# Edits to an antibody Fv against a bacterial ribbon-helix-helix protein

The target was a bacterial ribbon-helix-helix domain-containing protein, possibly one domain of it.

Target sequence (residues cited without a prefix): MDEKVTESATPKKESPCKVIKRSVKIAGHATSVTMERAFWETLERIAAQDGVSVSSQIAAVDGANKGKCSLSAALRVYILMRVR

Starting Fv (heavy chain H: and light chain L:, each numbered sequentially): VH: QVQLVQSGGEVKKPGASVKVSCKASGYTFTDHNISWVRQAPGQGLEWMGWIIPDDGKTNYEQKFQGRVTMTTDTSTGTAYMELRSLTSDDTAVYYCARQLVLKSGYRINVALDVWGQGTTVTVSS VL: DIQLTQSPDSLAVSLGERATINCKSSQSLLDSYYKKNALAWYQQKPGQPPKLLIYWASTRASGVPDRFSGSGSGTDFTLTISSLQAEDVAVYYCQQYLNAIFTFGGGTKVDIK

The two are predicted to dock like this:
């Protein structure tokens, strides 16, 4: 998606705490992931550094999580471990 | 059996463009990035960039930005590299190479585990 | 931008003797998440594409004879051929993949003395 098509009435400086829900496809099934904007931006940066798509990275985290926690929680932990 | 088969050699004049194809087989094409690497006669290996077939994103080495375009056709499992505005300095063997993917729960591209046979591009007047 | 410097540019080694090739990086190749060094080694015989030998600095790729070993960490890395065979005559390249931009060393030519 082009970020230009997602323009809204809110200021361009959106809060890093804004909760954003995205639909992602995992193993052929749509799954909803909810994270704060700061986490989405960090995940996108990490994926770009690794040379993988965001959807592929989410699928890999989901597979490694094996249902131990929510996908959103598993992703937040992954992001924390990558940046600290 | 994993294979990358490249298009045949080409002779070009300065200022022309070349587009090299790389047909992948024996694996799920969208699971691995494709890098392009060239080697001038008697010289070392020079990385040109990669493409992520899953979403089409590319990352080019600065030297080639503006002159190179990497694309894929996922329906045929084929990667392409187009180099424009050729000069004699672009005479080289051009390789496509698949990036190794780790299966330890995270997808990260590592080294180049499978290479095409190479495509010789000669630029002369 | 990470630069890799290989040494020597060439060496000649007697059959059955040890060959040692060095690769030095301008910055550490340690991946803090995987805790491994993002360094690979390739062999290229005349007229052939490169072949992957080693990744993560010391992990041998499938089908690579155990006389090939990689070692080192941080900025200093070594490829060792413990007992040189005739088929090992080639140019050897190191390559880093720590970030989105890959780079290769300049290559080391190995010949039989």
């Amino acid at each position: 998606m082009d970020e230009k098509v997602t323009e809204s009435a809110t200021p361009k400086k959106e809060s890093p705490c804004k909760v954003i829900k995205r639909s992602v496809k995992i193993a052929g099934h749509a799954t909803s992931v909810t994270m704060e904007r700061a986490f989405w931006e960090t995940l996108e940066r990490i994926a770009a550094q690794d040379g993988v798509s965001v959807s592929s990275q989410i699928a890999a985290v989901d597979g490694a999580n094996k249902g131990k926690c929510s996908l959103s929680a598993a992703l937040r932990v992954y992001i924390l471990m990558r940046v600290r | 059996q994993v294979q990358l088969v490249q298009s045949g050699g080409e002779v070009k004049k300065p200022g022309a463009s070349v587009k090299v194809s790389c047909k992948a087989s024996g694996y799920t094409f969208t699971d691995h990035n494709i890098s392009w690497v060239r080697q001038a006669p008697g010289q070392g290996l020079e990385w040109m960039g990669w493409i992520i077939p899953d979403d089409g994103k590319t990352n080019y080495e600065q030297k080639f930005q503006g002159r190179v375009t990497m694309t894929t056709d996922t329906s045929t499992g084929t990667a392409y590299m187009e180099l424009r505005s050729l000069t004699s300095d672009d005479t080289a063997v051009y390789y496509c190479a698949r990036q190794l993917v780790l299966k330890s729960g995270y997808r990260i591209n590592v080294a180049l585990d499978v290479w095409g046979q190479g495509t010789t591009v000669t630029v002369s007047s | 931008d990470i630069q890799l410097t290989q040494s020597p540019d060439s060496l000649a080694v007697s059959l059955g003797e040890r060959a040692t090739i060095n690769c030095k990086s301008s910055q550490s190749l340690l991946d803090s998440y995987y805790k491994k060094n993002a360094l690979a080694w390739y062999q290229q015989k005349p007229g052939q594409p490169p072949k992957l030998l080693i990744y993560w600095a010391s992990t041998r790729a499938s089908g690579v004879p155990d006389r090939f070993s990689g070692s080192g960490s941080g900025t200093d890395f070594t490829l060792t051929i413990s007992s040189l065979q005739a088929e090992d005559v080639a140019v050897y390249y190191c390559q880093q993949y720590l970030n989105a931009i890959f780079t290769f060393g300049g290559g080391t030519k190995v010949d039989i003395k």

Every structure and outcome below was computed, and none was confirmed by experiment.

## L:A100H

With L:A100H swapped into the starting design, the Fv became a weaker predicted binder. L:Ala100, in CDR-L3, had only grazed Ala48 and Gln49. The histidine mutant could not be placed reliably on the target, so its contacts offered no explanation. The starting sequence remained the working design.

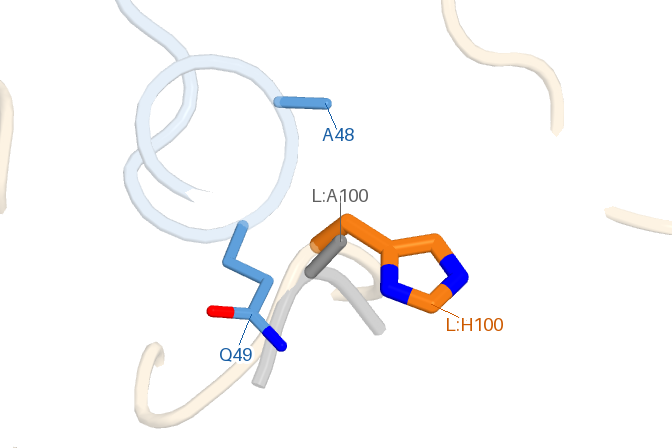
L:A100H near Ala48 and Gln49, with the old side chain in gray, the new one in orange and target residues in blue. Each close-up shows one of several predicted models, with close polar atoms joined by dashes; only those that persist from model to model count as bonds in the text.

## H:N33F

H:N33F, placed in the working design, shifted predicted binding unfavorably. H:Asn33, in CDR-H1, had hydrogen-bonded to the backbone of Gly51, in a target loop. Phenylalanine is bulkier and its side chain cannot make that bond, which may explain why the modelled complex became uncertain. Asparagine was kept.

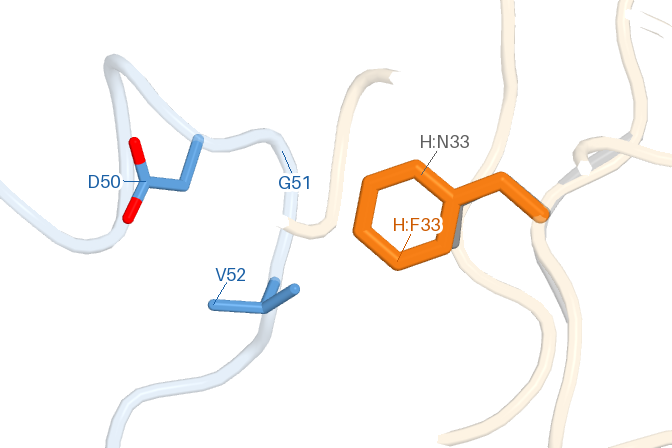
H:N33F laid onto the earlier design's pose, beside Asp50, Gly51 and Val52.

## H:N109E

According to the model, H:N109E probably impaired recognition of the target. H:Asn109, in CDR-H3, had also hydrogen-bonded to the Gly51 backbone, and the mutant had no dependable binding geometry. Glutamate is longer than asparagine and would bring a negative charge toward Asp50, either of which could have been costly. The edit was dropped.

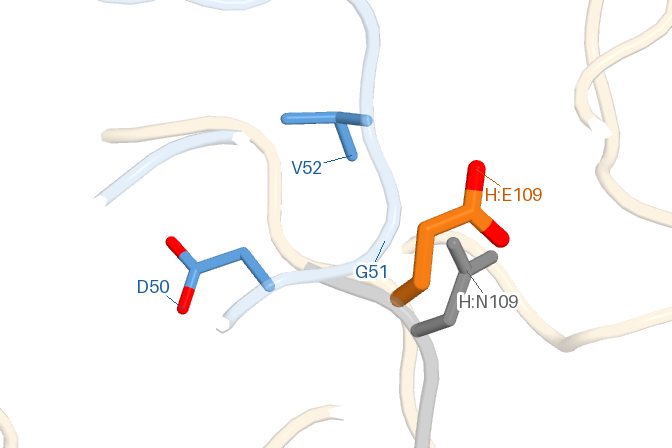
H:N109E with Asp50, Gly51 and Val52.

## H:N109A

Swapping in H:N109A gave a far stronger predicted binder. In place of the asparagine's bond to Gly51, H:Ala109 formed a backbone-to-backbone hydrogen bond with Asp50 and rested against Gly51. Elsewhere, H:Arg107 gained contact with Ala60, L:Tyr33 left Tyr78, and L:Asp31 came close to the like-charged Asp50.

Glycine has no side chain, so a partner can approach it closely. The small methyl group probably let the two main chains meet, a gain that outweighed the lost bond. This mutant became the working design.

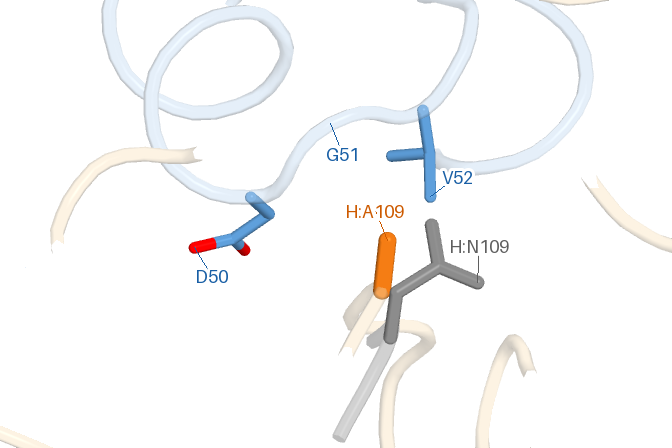
H:N109A with Asp50, Gly51 and Val52.

## H:A109H

Introducing H:A109H moved predicted binding sharply for the worse. Alanine had lain against Gly51 with its backbone bonded to Asp50, whereas the histidine mutant found no convincing placement. An imidazole ring was probably too large for so close an approach, and alanine stayed.

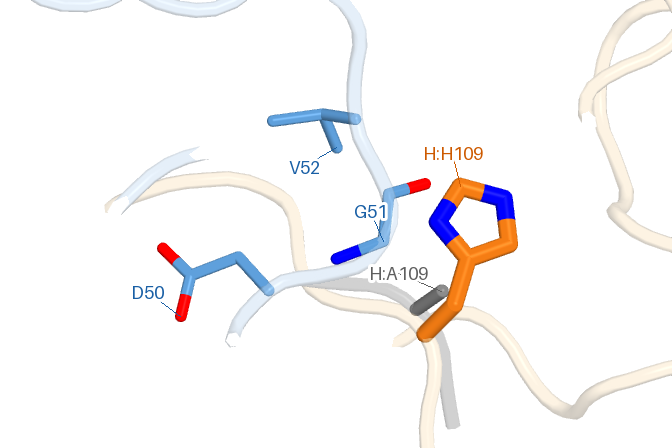
H:A109H with Asp50, Gly51 and Val52.

## H:N33R

The model indicated that H:N33R probably impaired recognition severely. The H:Asn33 hydrogen bond to Gly51 gave way to a complex too uncertain to interpret. Arginine can donate hydrogen bonds, but at the end of a much longer side chain. Together with the phenylalanine result, this suggested a need for a compact polar residue, and the edit was discarded.

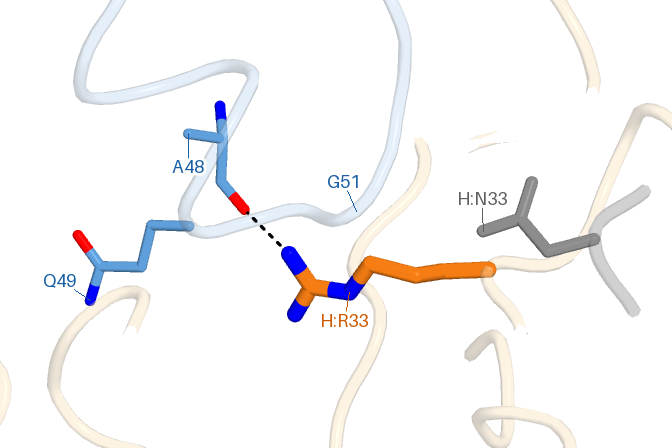
H:N33R with Ala48, Gln49 and Gly51.

## L:Y33P

With L:Y33P, the Fv ended up a much weaker predicted binder. L:Tyr33, in CDR-L1, had lain against the helical residues Met81 and Arg82, and no trustworthy pose emerged for the mutant. Proline both removes the aromatic ring and constrains the backbone, and this mutant alone could not separate those effects. The working design was unchanged.

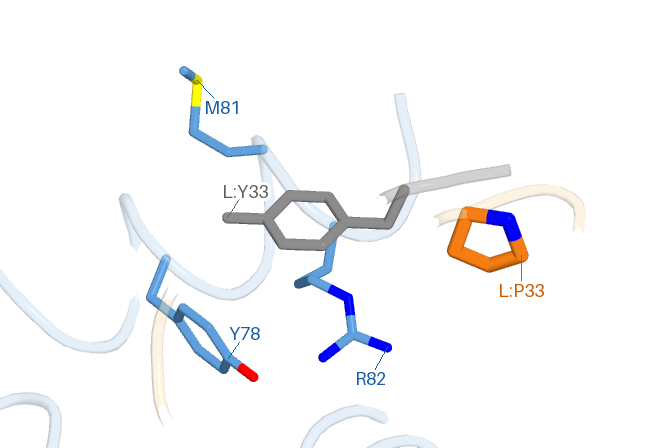
L:Y33P with Tyr78, Met81 and Arg82.

## L:A100H on the H:N109A background

L:A100H, now placed in a working design carrying H:N109A, shifted predicted binding favorably. In this background L:Ala100 already shared a backbone hydrogen bond with Gln49. Histidine preserved it and added packing against Gly51, while L:Asn99 gained contact with Gln49 and L:Tyr33 lost contact with Met81.

The same edit had hurt the starting design, which differed only at H:109. Alanine there probably seated the target so that the imidazole could reach Gly51, showing how an edit's value can depend on its background. L:A100H was carried forward.

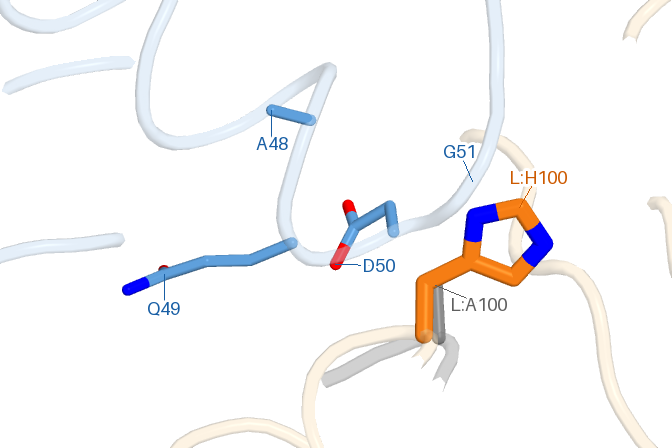
L:A100H with Ala48, Gln49, Asp50 and Gly51.

## H:Q99E

In the prediction, H:Q99E probably left recognition intact. Neither glutamine nor glutamate at this CDR-H3 position touched the target consistently, although the contact between L:Asn99 and Gln49 disappeared. The new charge apparently lay too far from the target to matter much. The edit was not adopted.

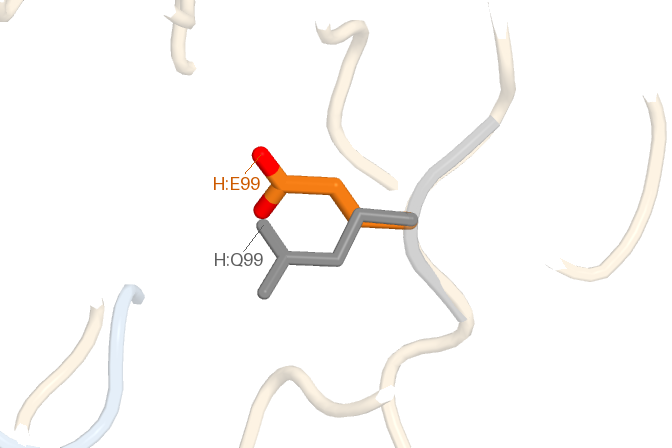
H:Q99E, with no target residue close enough to be drawn.

## H:I108S

Putting in H:I108S produced a far weaker predicted binder. H:Ile108, in CDR-H3, had packed against Asp50, but serine merely brushed Asp50 and Val52. H:Val101 gained contact with Val52, while CDR-L3 lost both the L:Asn99 contact and the L:His100 backbone bond with Gln49. Isoleucine's nonpolar bulk therefore seemed to hold this stretch of the target in position for both chains, and it was retained.

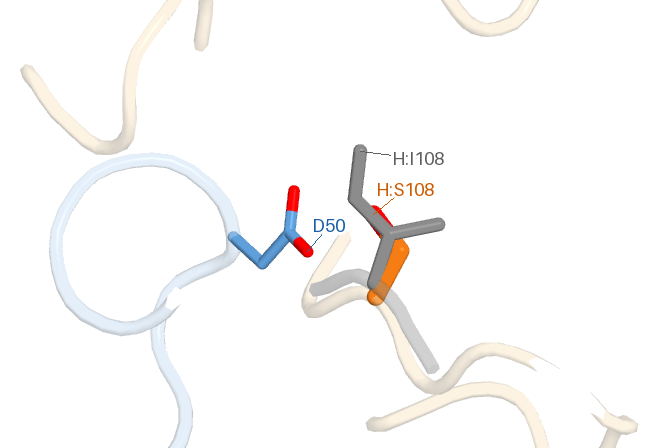
H:I108S beside Asp50.

## H:I52A

H:I52A, made in the working design, turned predicted binding strongly unfavorable. H:Ile52, in CDR-H2, had covered Gly51 and Val52, and the alanine mutant could not be positioned with confidence. A methyl group probably fell short of the nonpolar surface that the branched side chain had reached. Isoleucine stayed.

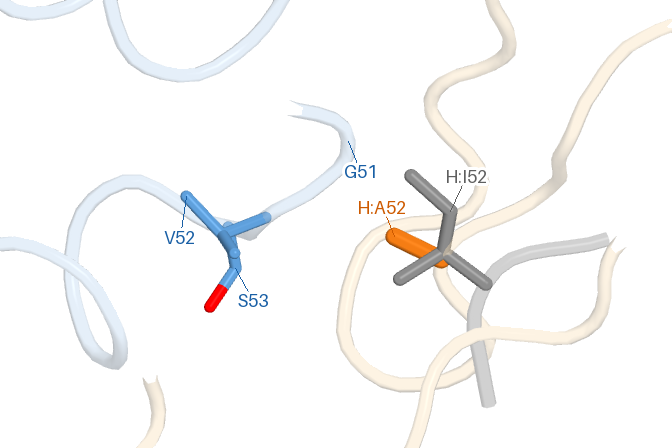
H:I52A with Gly51, Val52 and Ser53.

## H:A109P

By the model's account, H:A109P probably did heavy damage to recognition. Alanine's backbone bond to Asp50 and its fit against Gly51 were replaced by an unresolved binding mode. Proline is fairly small, but it lacks an amide hydrogen and restricts the main chain, so it plausibly disrupted the backbone pairing. The edit was rejected.

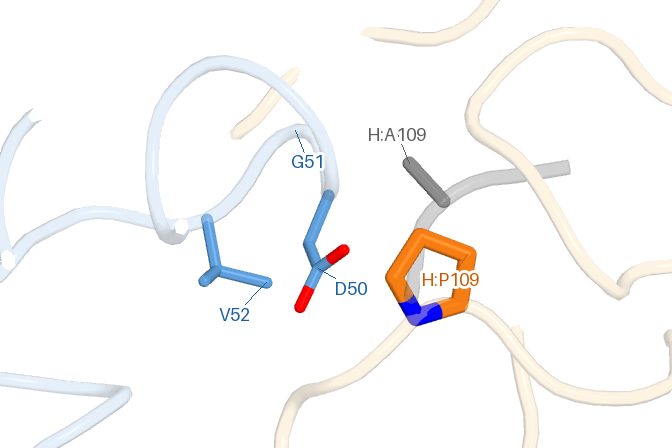
H:A109P with Asp50, Gly51 and Val52.

## H:A109D

Exchanging alanine for aspartate, H:A109D, left a much weaker predicted binder. No reliable complex showed whether the contacts with Asp50 and Gly51 survived. As with glutamate, a carboxylate near Asp50 could have been repelled, and it would be costly to strip of water. Alanine was kept, and the series suggested a site suited to a small, uncharged residue with an ordinary backbone.

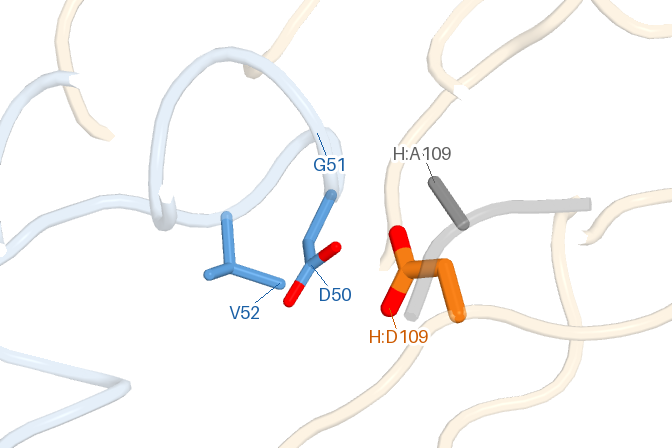
H:A109D with Asp50, Gly51 and Val52.

## H:I52Q

In the working design, H:I52Q shifted predicted binding unfavorably. Glutamine still packed against Val52 but lost the isoleucine's contact with Gly51. The penalty was milder than with alanine, suggesting that length restored part of the fit while a branched, nonpolar side chain served best. The edit was set aside.

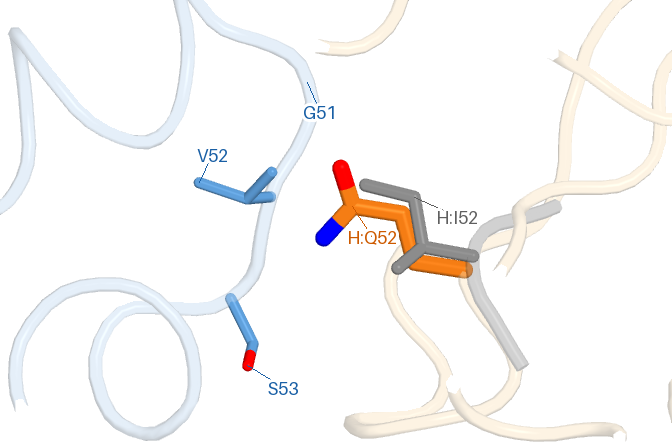
H:I52Q with Gly51, Val52 and Ser53.

## H:Y106L

The model suggested that H:Y106L probably left recognition about as it was. H:Tyr106, in CDR-H3, had lain across a largely nonpolar helical patch of Ala60, Val61, Ala64 and Tyr78. Leucine kept these contacts except for Ala64. The patch appeared to need hydrophobic bulk more than an aromatic ring or hydroxyl group. With no clear gain, tyrosine remained.

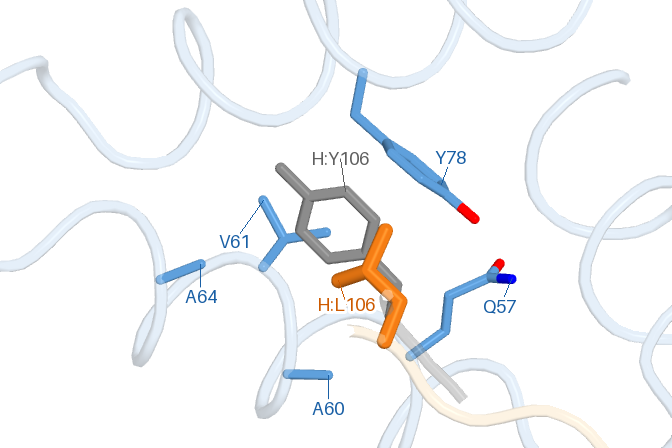
H:Y106L with Gln57, Ala60, Val61, Ala64 and Tyr78.

## L:Y34R

With L:Y34R swapped in, the Fv became a stronger predicted binder. L:Tyr34, in CDR-L1, had made only glancing contact with Asp50 and Arg82. Arginine formed a salt bridge with Asp50, although it also lay near the like-charged Arg82. The attraction apparently outweighed that repulsion, and the positive charge may have eased the closeness of L:Asp31 to Asp50. This mutant became the working design.

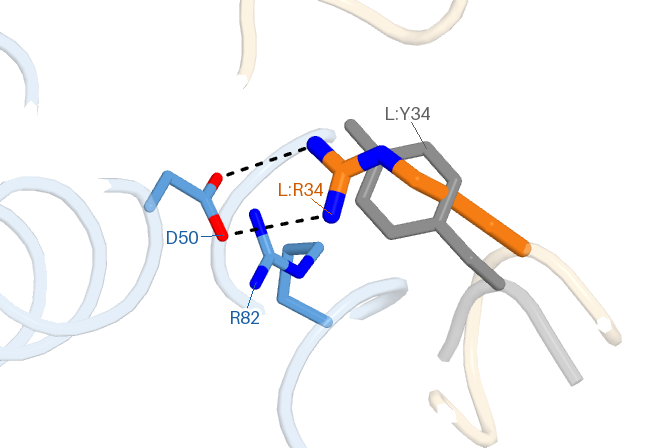
L:Y34R with Asp50 and Arg82.

## L:R34A

Introducing L:R34A shifted predicted binding unfavorably. Alanine lost the salt bridge to Asp50 and had no lasting contact with the target. CDR-H3 also rearranged: H:Tyr106 left Ala60, Val61 and Ala64 for Asp50, and H:Arg107 gained a backbone hydrogen bond with Gln57. Arginine's advantage thus seemed to come from its charge pairing, since simply lacking the tyrosine ring did not reproduce it. Arginine was kept.

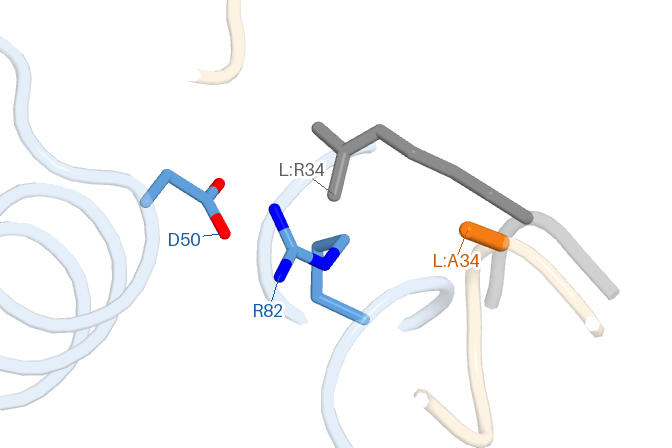
L:R34A with Asp50 and Arg82.

## L:Y33A

According to the model, L:Y33A probably left recognition intact. L:Tyr33 had touched Met81 and Arg82 in this working design, and alanine retained only Arg82. The ring apparently contributed little, so the earlier damage from proline more likely reflected its effect on the CDR-L1 backbone, although the backgrounds differed. The edit was not adopted.

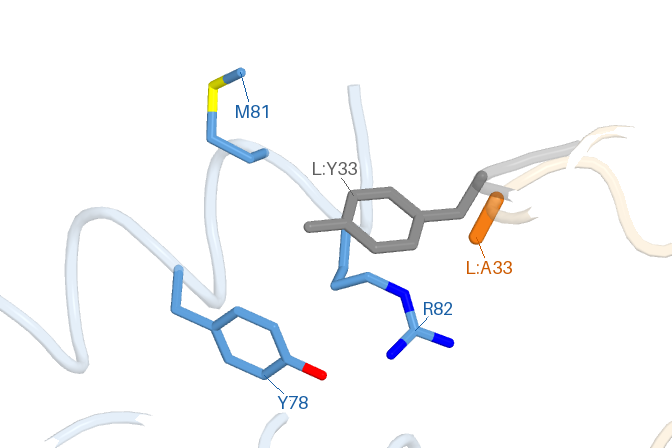
L:Y33A with Tyr78, Met81 and Arg82.

## The resulting design

The best design carried H:N109A + L:A100H + L:Y34R. Its modelled interface was confident, and it was predicted to bind far better than the starting Fv.

Final sequences: VH: QVQLVQSGGEVKKPGASVKVSCKASGYTFTDHNISWVRQAPGQGLEWMGWIIPDDGKTNYEQKFQGRVTMTTDTSTGTAYMELRSLTSDDTAVYYCARQLVLKSGYRIAVALDVWGQGTTVTVSS VL: DIQLTQSPDSLAVSLGERATINCKSSQSLLDSYRKKNALAWYQQKPGQPPKLLIYWASTRASGVPDRFSGSGSGTDFTLTISSLQAEDVAVYYCQQYLNHIFTFGGGTKVDIK

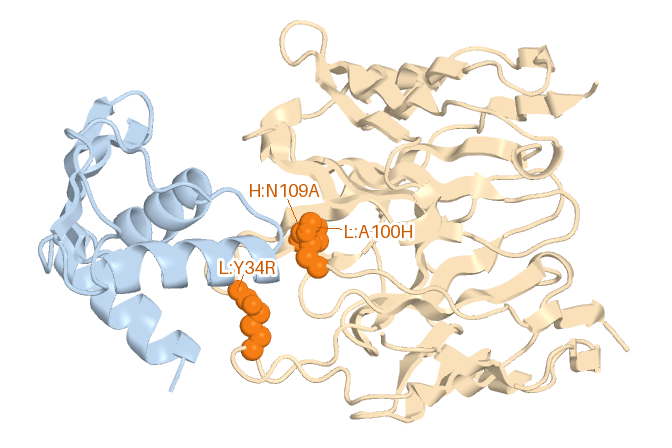
The whole final complex, with the target in pale blue, the binder in pale orange and the side chains that differ from the start as orange spheres.

## What the predictions favored

The predictions favored a close fit around the target's Gln49 to Ser53 segment, where a helix ran into a loop. Alanine at H:109 paired its backbone with Asp50 and lay against Gly51. Once it was present, histidine at L:100 added packing on Gly51 while keeping the backbone bond to Gln49. Around this center, the preferred side chains were a compact polar asparagine at H:33, branched nonpolar isoleucines at H:52 and H:108, and a positively charged arginine at L:34 to pair with Asp50.

Farther out, the patch around Ala60, Val61 and Tyr78 accepted either tyrosine or leucine at H:106. L:33 tolerated alanine, and H:99 tolerated glutamate. H:Asp54 and H:Asp55 contacted Ser53, and H:Arg107 contacted Ser56 and Ala60, but their preferences were not tested.

The predictions argued against bulky or acidic residues at H:109, large residues at H:33, small or polar replacements for the two isoleucines, loss of the positive charge at L:34, and proline at H:109 or L:33.